The target is the anti-sigma factor antagonist from Seleniivibrio, possibly a single domain of it.

Target sequence: MAFNSETIVFGEKNVEVLYPMHEIDSYNGDEIKTHIKSSIDSSDAVIINCSRVTYLNSSGLRELIQILKNMRDLNKPLYLTSVNEDIMKVFKSTNLNRLFNIHDTNDDAMRYII

Starting minibinder: NELTEEEKELDQLNFLEKLLDEVDFYLKANKEMDPKKTLKKLIKKYRKKGKEVTEAFLKAAKKIKEMYLKEVEERKKKNQ

Predicted complex (target, then binder):
């Protein structure tokens, strides 16, 4: 499954924004990891915009945790934006909403990057 | 000594990832996992390393067990 991405320049920072679609699972989680790996050296932060994501399964949650750990290892922030209510319930139930940087919009996340 | 907040967060992420690794393995292999046995085994491993298993870990593990059971049921319906 392909997804759109863009690089946003905000001040002197380069922010890579990814727009996965439908569900986050092991399949597109791997695609997200591959994209981040190819862009991270030139990026200061990553936003995963979930506005087109309706479903998250256990494999997708595993993938997101791995992505977060990789970003923390690189000392580069990861943000999730536009997470729907059903997915937010999963994050709250697993207490991951405290560990992930979750904001309503990309603009809200951008305020923390500078 | 006491763990920093960042070290506690990493321990939680590692615990959840390991539990989800087990879930992913069994779902892909089309084999059933015993969630209570798997969780008990992981808790034992973490305690042997001197790591704390908090109420937040247990709440998260309960939710992951629920997701696993739902996904197993969905797979069974597709195979009928």
């Amino acid at each position: 499954m392909a997804f759109n991405s863009e690089t946003i320049v905000f001040g002197e920072k380069n922010v890579e924004v990814l727009y996965p679609m439908h569900e986050i699972d092991s399949y597109n989680g791997d695609e997200i990891k591959t994209h981040i790996k190819s862009s991270i050296d030139s990026s200061d932060a990553v936003i995963i915009n979930c506005s087109r994501v309706t479903y998250l399964n256990s494999s997708g949650l595993r993938e997101l945790i791995q992505i977060l750990k990789n970003m923390r290892d690189l000392n580069k922030p990861l943000y999730l934006t536009s997470v729907n209510e059903d997915i937010m319930k999963v994050f709250k139930s697993t207490n991951l909403n405290r560990l992930f940087n979750i904001h309503d919009t990309n603009d809200d996340a951008m305020r923390y990057i500078i | 000594n006491e763990l920093t907040e960042e070290e506690k967060e990493l321990d939680q992420l590692n615990f959840l990832e390991k539990l989800l690794d087990e879930v992913d393995f069994y779902l892909k292999a089309n084999k059933e996992m015993d969630p209570k046995k798997t969780l008990k085994k992981l808790i034992k491993k973490y305690r042997k390393k001197g790591k704390e298993v908090t109420e937040a870990f247990l709440k998260a593990a309960k939710k992951i067990k629920e997701m696993y059971l739902k996904e197993v049921e969905e797979r069974k319906k597709k195979n009928q």

All structures and effects on binding are computed, not measured.

Versus the starting design, the L13Y/E74N mutant is predicted to bind far worse. Binder Leu13 rests against target Ile65, Leu68, Lys69 and Leu99. Tyrosine hydrogen-bonds to the Ile65 backbone but loses Leu68, and nearby polar links to target Gln66, Lys69 and Arg72 disappear, suggesting the ring fits poorly. Binder position 74 loses only a faint contact with target Tyr55.

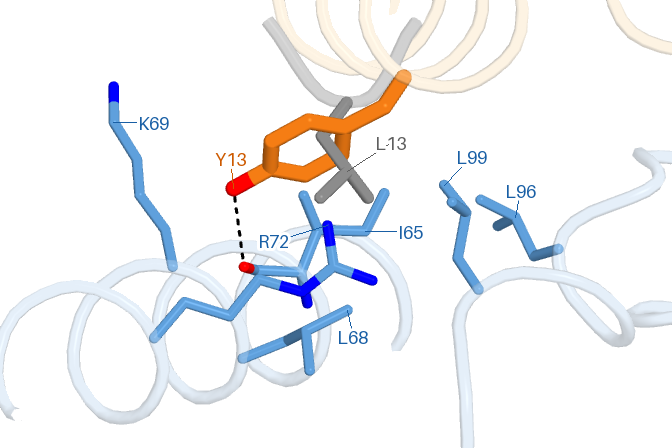
L13Y beside target Ile65, Leu68, Lys69 and Leu99, with the old side chain gray, the new one orange and target residues blue. The close-ups each come from a single predicted structure, whose polar contacts are dashed; the description keeps to bonds found in a majority of the models.

Carrying E9A and E71Y, the modelled complex appears much less stable than that of the working design, still the starting sequence. Binder Ala9 gives up a salt bridge to target Arg72, but binder Glu6 supplies another. The likelier cost is on helix 3, where tyrosine loses Glu71's hydrogen bonds to the side chain and backbone of target Ser58.

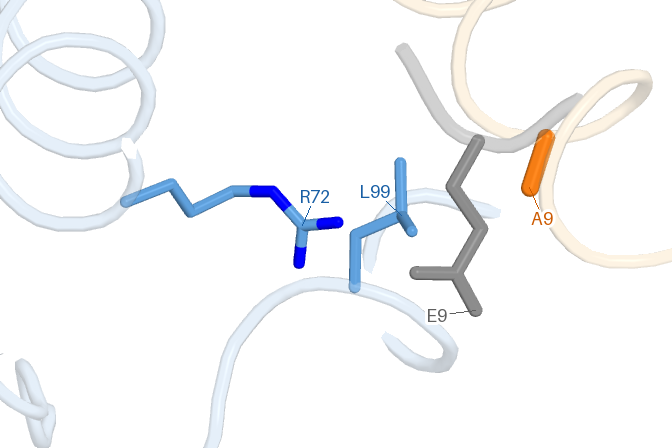
E9A with target Arg72 and Leu99.

The L16E/E74D mutant's affinity is estimated to be far below the working design's. No reliable binding arrangement emerges, so the new contacts are unknown. Binder Leu16 ordinarily meets target Leu96, and burying a carboxylate there is plausibly more costly than shortening the peripheral Glu74.

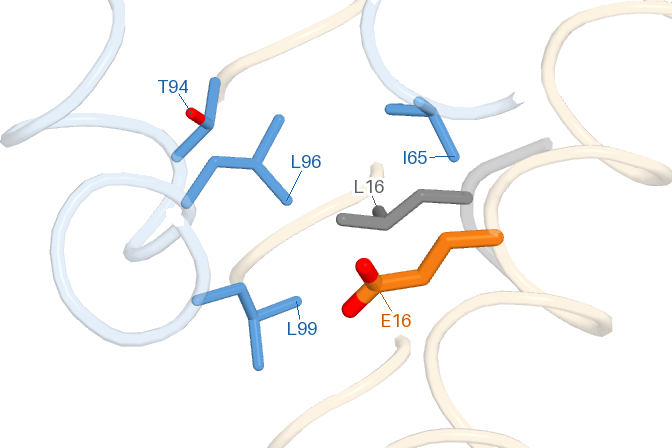
L16E with target Ile65, Thr94, Leu96 and Leu99.

Following E17N and E71Y, the complex shows severely impaired predicted binding, and the binder's placement is uncertain. Both substitutions remove a well-connected glutamate: binder Glu17 hydrogen-bonds to target Gln66 and pairs with Lys69, while binder Glu71 holds target Ser58. Either loss could contribute.

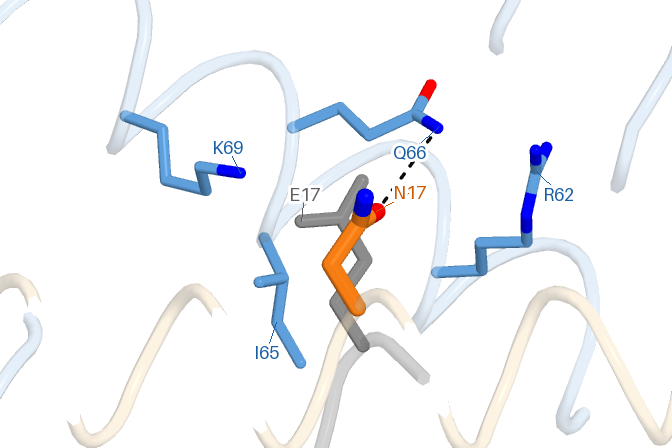
E17N with target Gln66 and Lys69.

Versus the working design, E9K/D21N is expected to bind about equally well and is not retained. Binder Lys9 loses the bridge to target Arg72 but still touches Leu99. Binder Asn21 hydrogen-bonds to target Arg62, whose salt bridge passes from Asp21 to binder Asp24, although binder Lys28 now brings a like charge close. Neither original bridge seems essential.

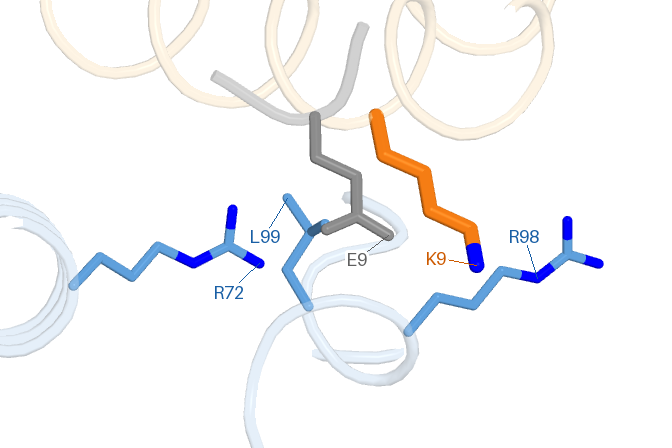
E9K with target Arg72, Arg98 and Leu99.

Carrying L13Y and L27S, the predicted complex appears far less stable than the working design's. This time binder Tyr13 leaves target Ile65, Leu68 and Lys69 for Asn95 and Leu96, retaining Leu99. Binder Leu27 had only grazed target Ser58, and serine makes no lasting contact. Tyrosine again seems a poor match for the leucine's site.

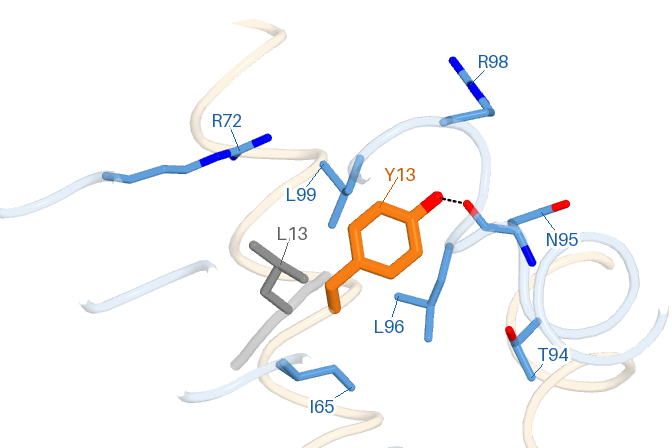
L13Y with target Ile65, Asn95, Leu96 and Leu99.

The N14D/D21S mutant's affinity is estimated to be higher, and it becomes the working design. Binder Asp14 turns a hydrogen bond with target Lys69 into a salt bridge. Binder Ser21 largely withdraws from target Arg62, which pairs with binder Asp24 instead. The gain may come from engaging Lys69 more strongly while keeping an acid on Arg62.

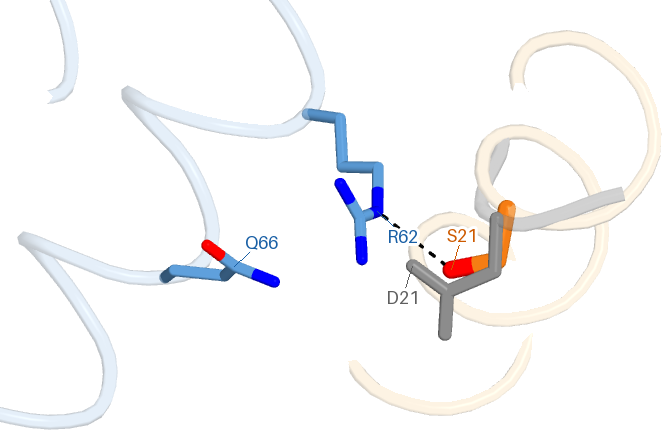
D21S with target Arg62 and Gln66.

Following Q12V and V23E, predicted binding is greatly impaired. Binder Val12 meets target Leu99 as glutamine did, position 23 still only brushes target Ser58, and binder Glu71 loses contact with target Asn57. These small differences do not explain so large a drop.

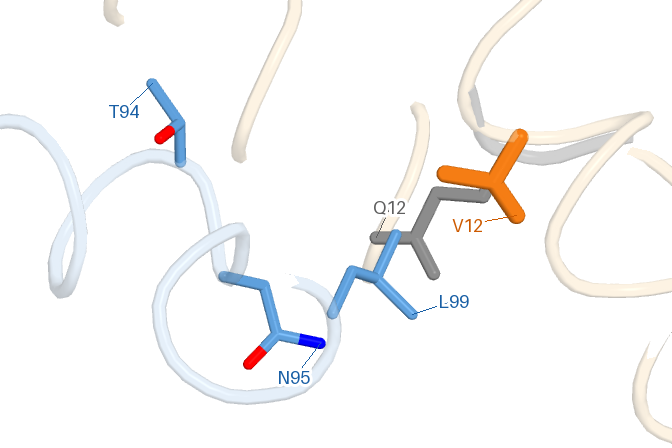
Q12V with target Thr94, Asn95 and Leu99.

Versus the working design, Q12F/D24E is predicted to bind better, and both substitutions are carried forward. Binder Phe12 offers target Leu99 a broad nonpolar face in place of an amide. Binder Glu24 keeps the bridge to target Arg62 and lies against Ser59 rather than hydrogen-bonding to it. Better hydrophobic cover or longer reach could account for the improvement.

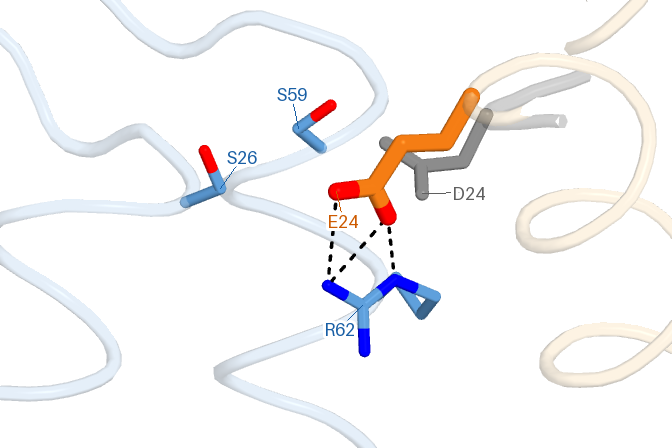
D24E with target Ser26, Ser59 and Arg62.

Carrying L16R and E17K, the modelled complex appears much less stable than the working design's and has no dependable geometry. Arginine introduces charge where binder Leu16 met target Leu96, and lysine replaces an acidic partner of target Lys69. Both poor solvation and repulsion are plausible.

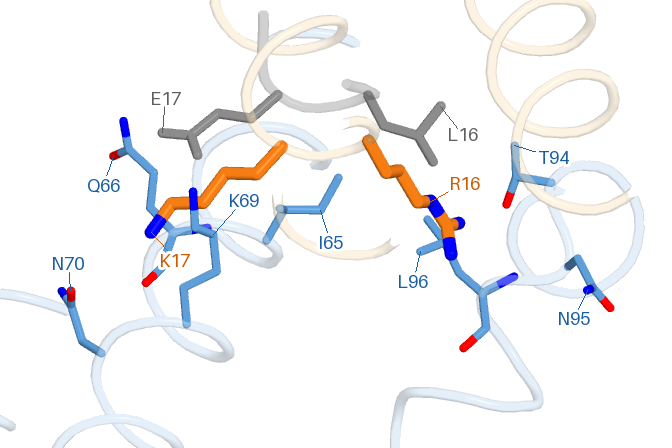
L16R and E17K, laid onto the working design's pose, with target Ile65, Gln66, Lys69 and Leu96.

The F12Q/E24N mutant's estimated affinity is far lower than the working design's. Binder Gln12 still touches target Leu99, but without the aromatic ring. Binder Asn24 hydrogen-bonds to target Ser58 and Ser59 yet cannot form a salt bridge with Arg62, which gains a hydrogen bond from binder Ser21. The added neutral bonds apparently cannot offset the lost ring and charge together.

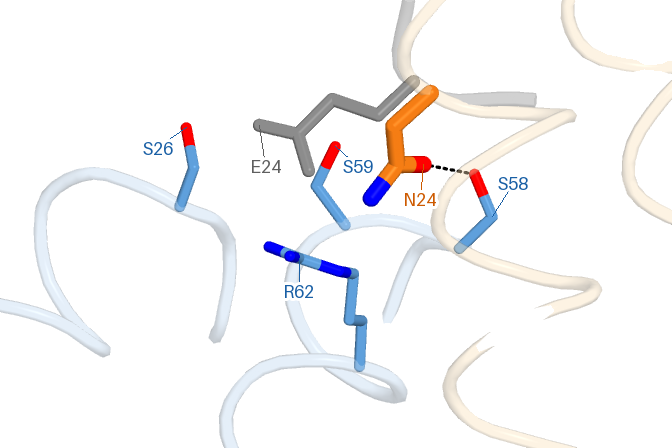
E24N with target Ser58, Ser59 and Arg62.

Following S21A and K70R, computed binding is essentially unchanged, and the working design stands. Binder Ala21 settles against target Arg62, while position 70 loses its glancing contact with target Tyr55. Both sites seem to tolerate conservative changes.

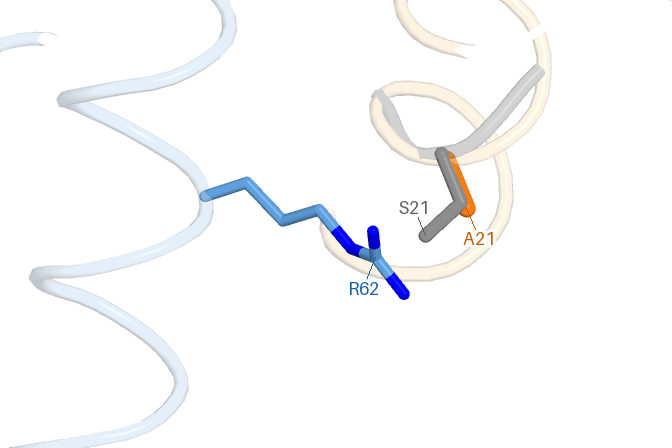
S21A with target Arg62.

Versus the working design, M67L/E71R is expected to bind worse. Binder Met67 fits among target Asn57, Ser58, Leu61 and Val90, whereas the shorter, branched leucine only skims the last three. Binder Arg71 keeps a hydrogen bond to target Ser58 but loses the one to its backbone. The bridge from binder Glu24 to target Arg62 also goes, so the cost may be spread across several sites.

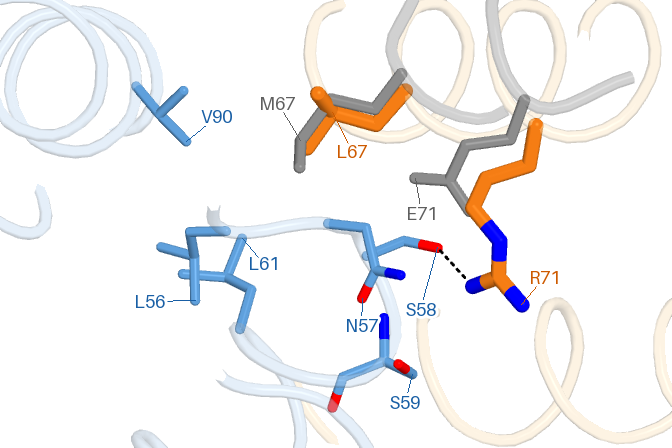
M67L and E71R with target Asn57, Ser58, Leu61 and Val90.

Carrying L20D and E74D, the predicted complex appears far less stable than the working design's, with no trustworthy docking position. Binder Leu20 lies against target Ser58, Leu61 and Arg62, where aspartate would probably bury a charge. Shortening binder Glu74 may also break the hydrogen bond it now makes with target Tyr55.

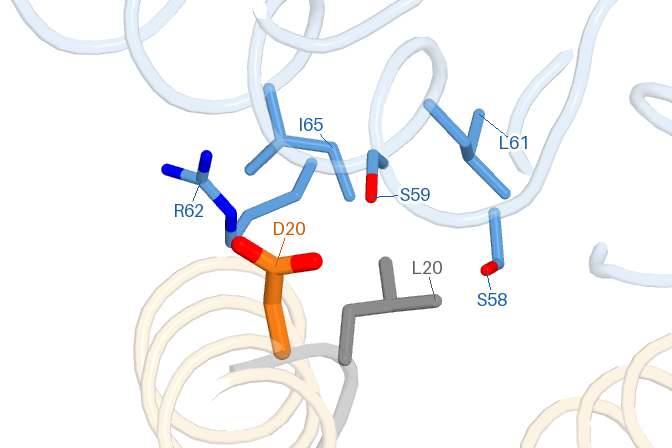
L20D, laid onto the working design's pose, with target Ser58, Leu61 and Arg62.

The L20K/V23S mutant's affinity is estimated to be much lower than the working design's, and its binding mode is unresolved. Binder Val23 has little contact to lose, whereas Lys20 would put a positive charge beside target Leu61 and Arg62. Together with the aspartate mutant, this suggests that position 20 needs a nonpolar side chain.

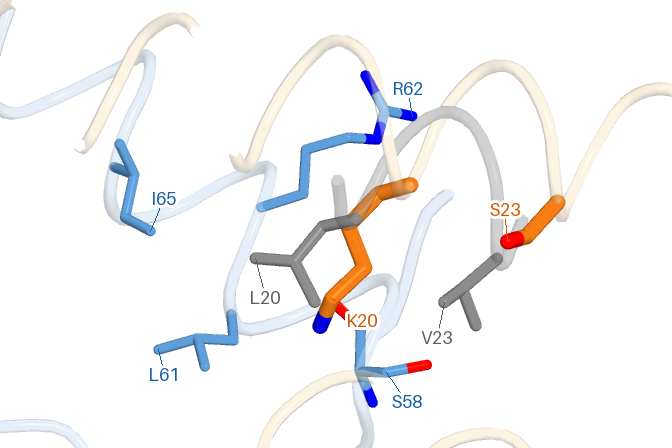
L20K and V23S with target Ser58, Leu61, Arg62 and Ile65.

Following L16M and K70Q, predicted binding is about the same, and neither substitution is kept. Binder Met16 retains target Leu96 and also reaches Ile65 and Thr94, while Gln70 remains marginal to target Tyr55. Position 16 seems to accept another hydrophobic residue, though the extra contacts bring no evident gain.

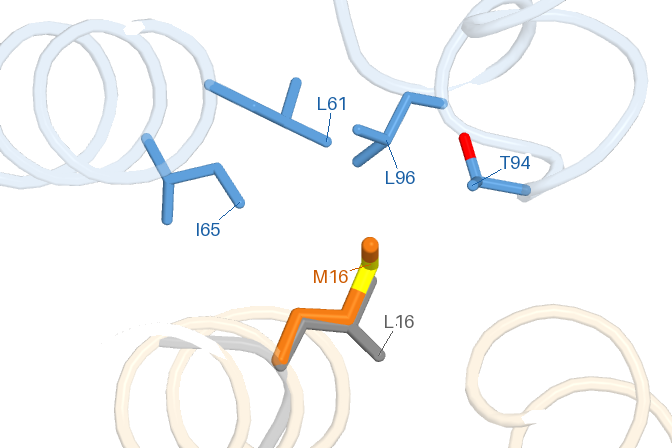
L16M with target Ile65, Thr94 and Leu96.

The best design combines Q12F, N14D, D21S and D24E. It is predicted to bind far better than the starting design, with a confidently modelled interface.

Final sequence: NELTEEEKELDFLDFLEKLLSEVEFYLKANKEMDPKKTLKKLIKKYRKKGKEVTEAFLKAAKKIKEMYLKEVEERKKKNQ

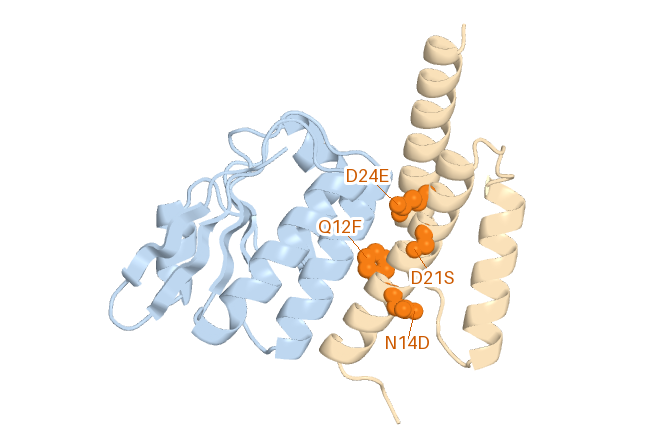
The final complex, with the target pale blue, the binder pale orange and side chains that differ from the start as orange spheres.

Because substitutions come in pairs, individual preferences remain inferences. The predictions favor a nonpolar strip on binder helix 1: Phe12 against target Leu99, Leu13 against Ile65, Leu68 and Leu99, leucine or methionine at 16 against Leu96, and Leu20 against Leu61. Acids flank it, with binder Asp14 and Glu17 meeting target Lys69 and binder Glu24 meeting target Arg62. On helix 3, they favor long, flexible Met67 beside target Leu61 and Val90, and Glu71 hydrogen-bonded to target Ser58. Binder Ala60 and Lys63, both untested, cover target Thr94, while binder positions 9, 21 and 70 appear tolerant. The predictions argue against charge at binder positions 16 and 20, tyrosine at 13 or 71, and removing the acids at 17 and 24.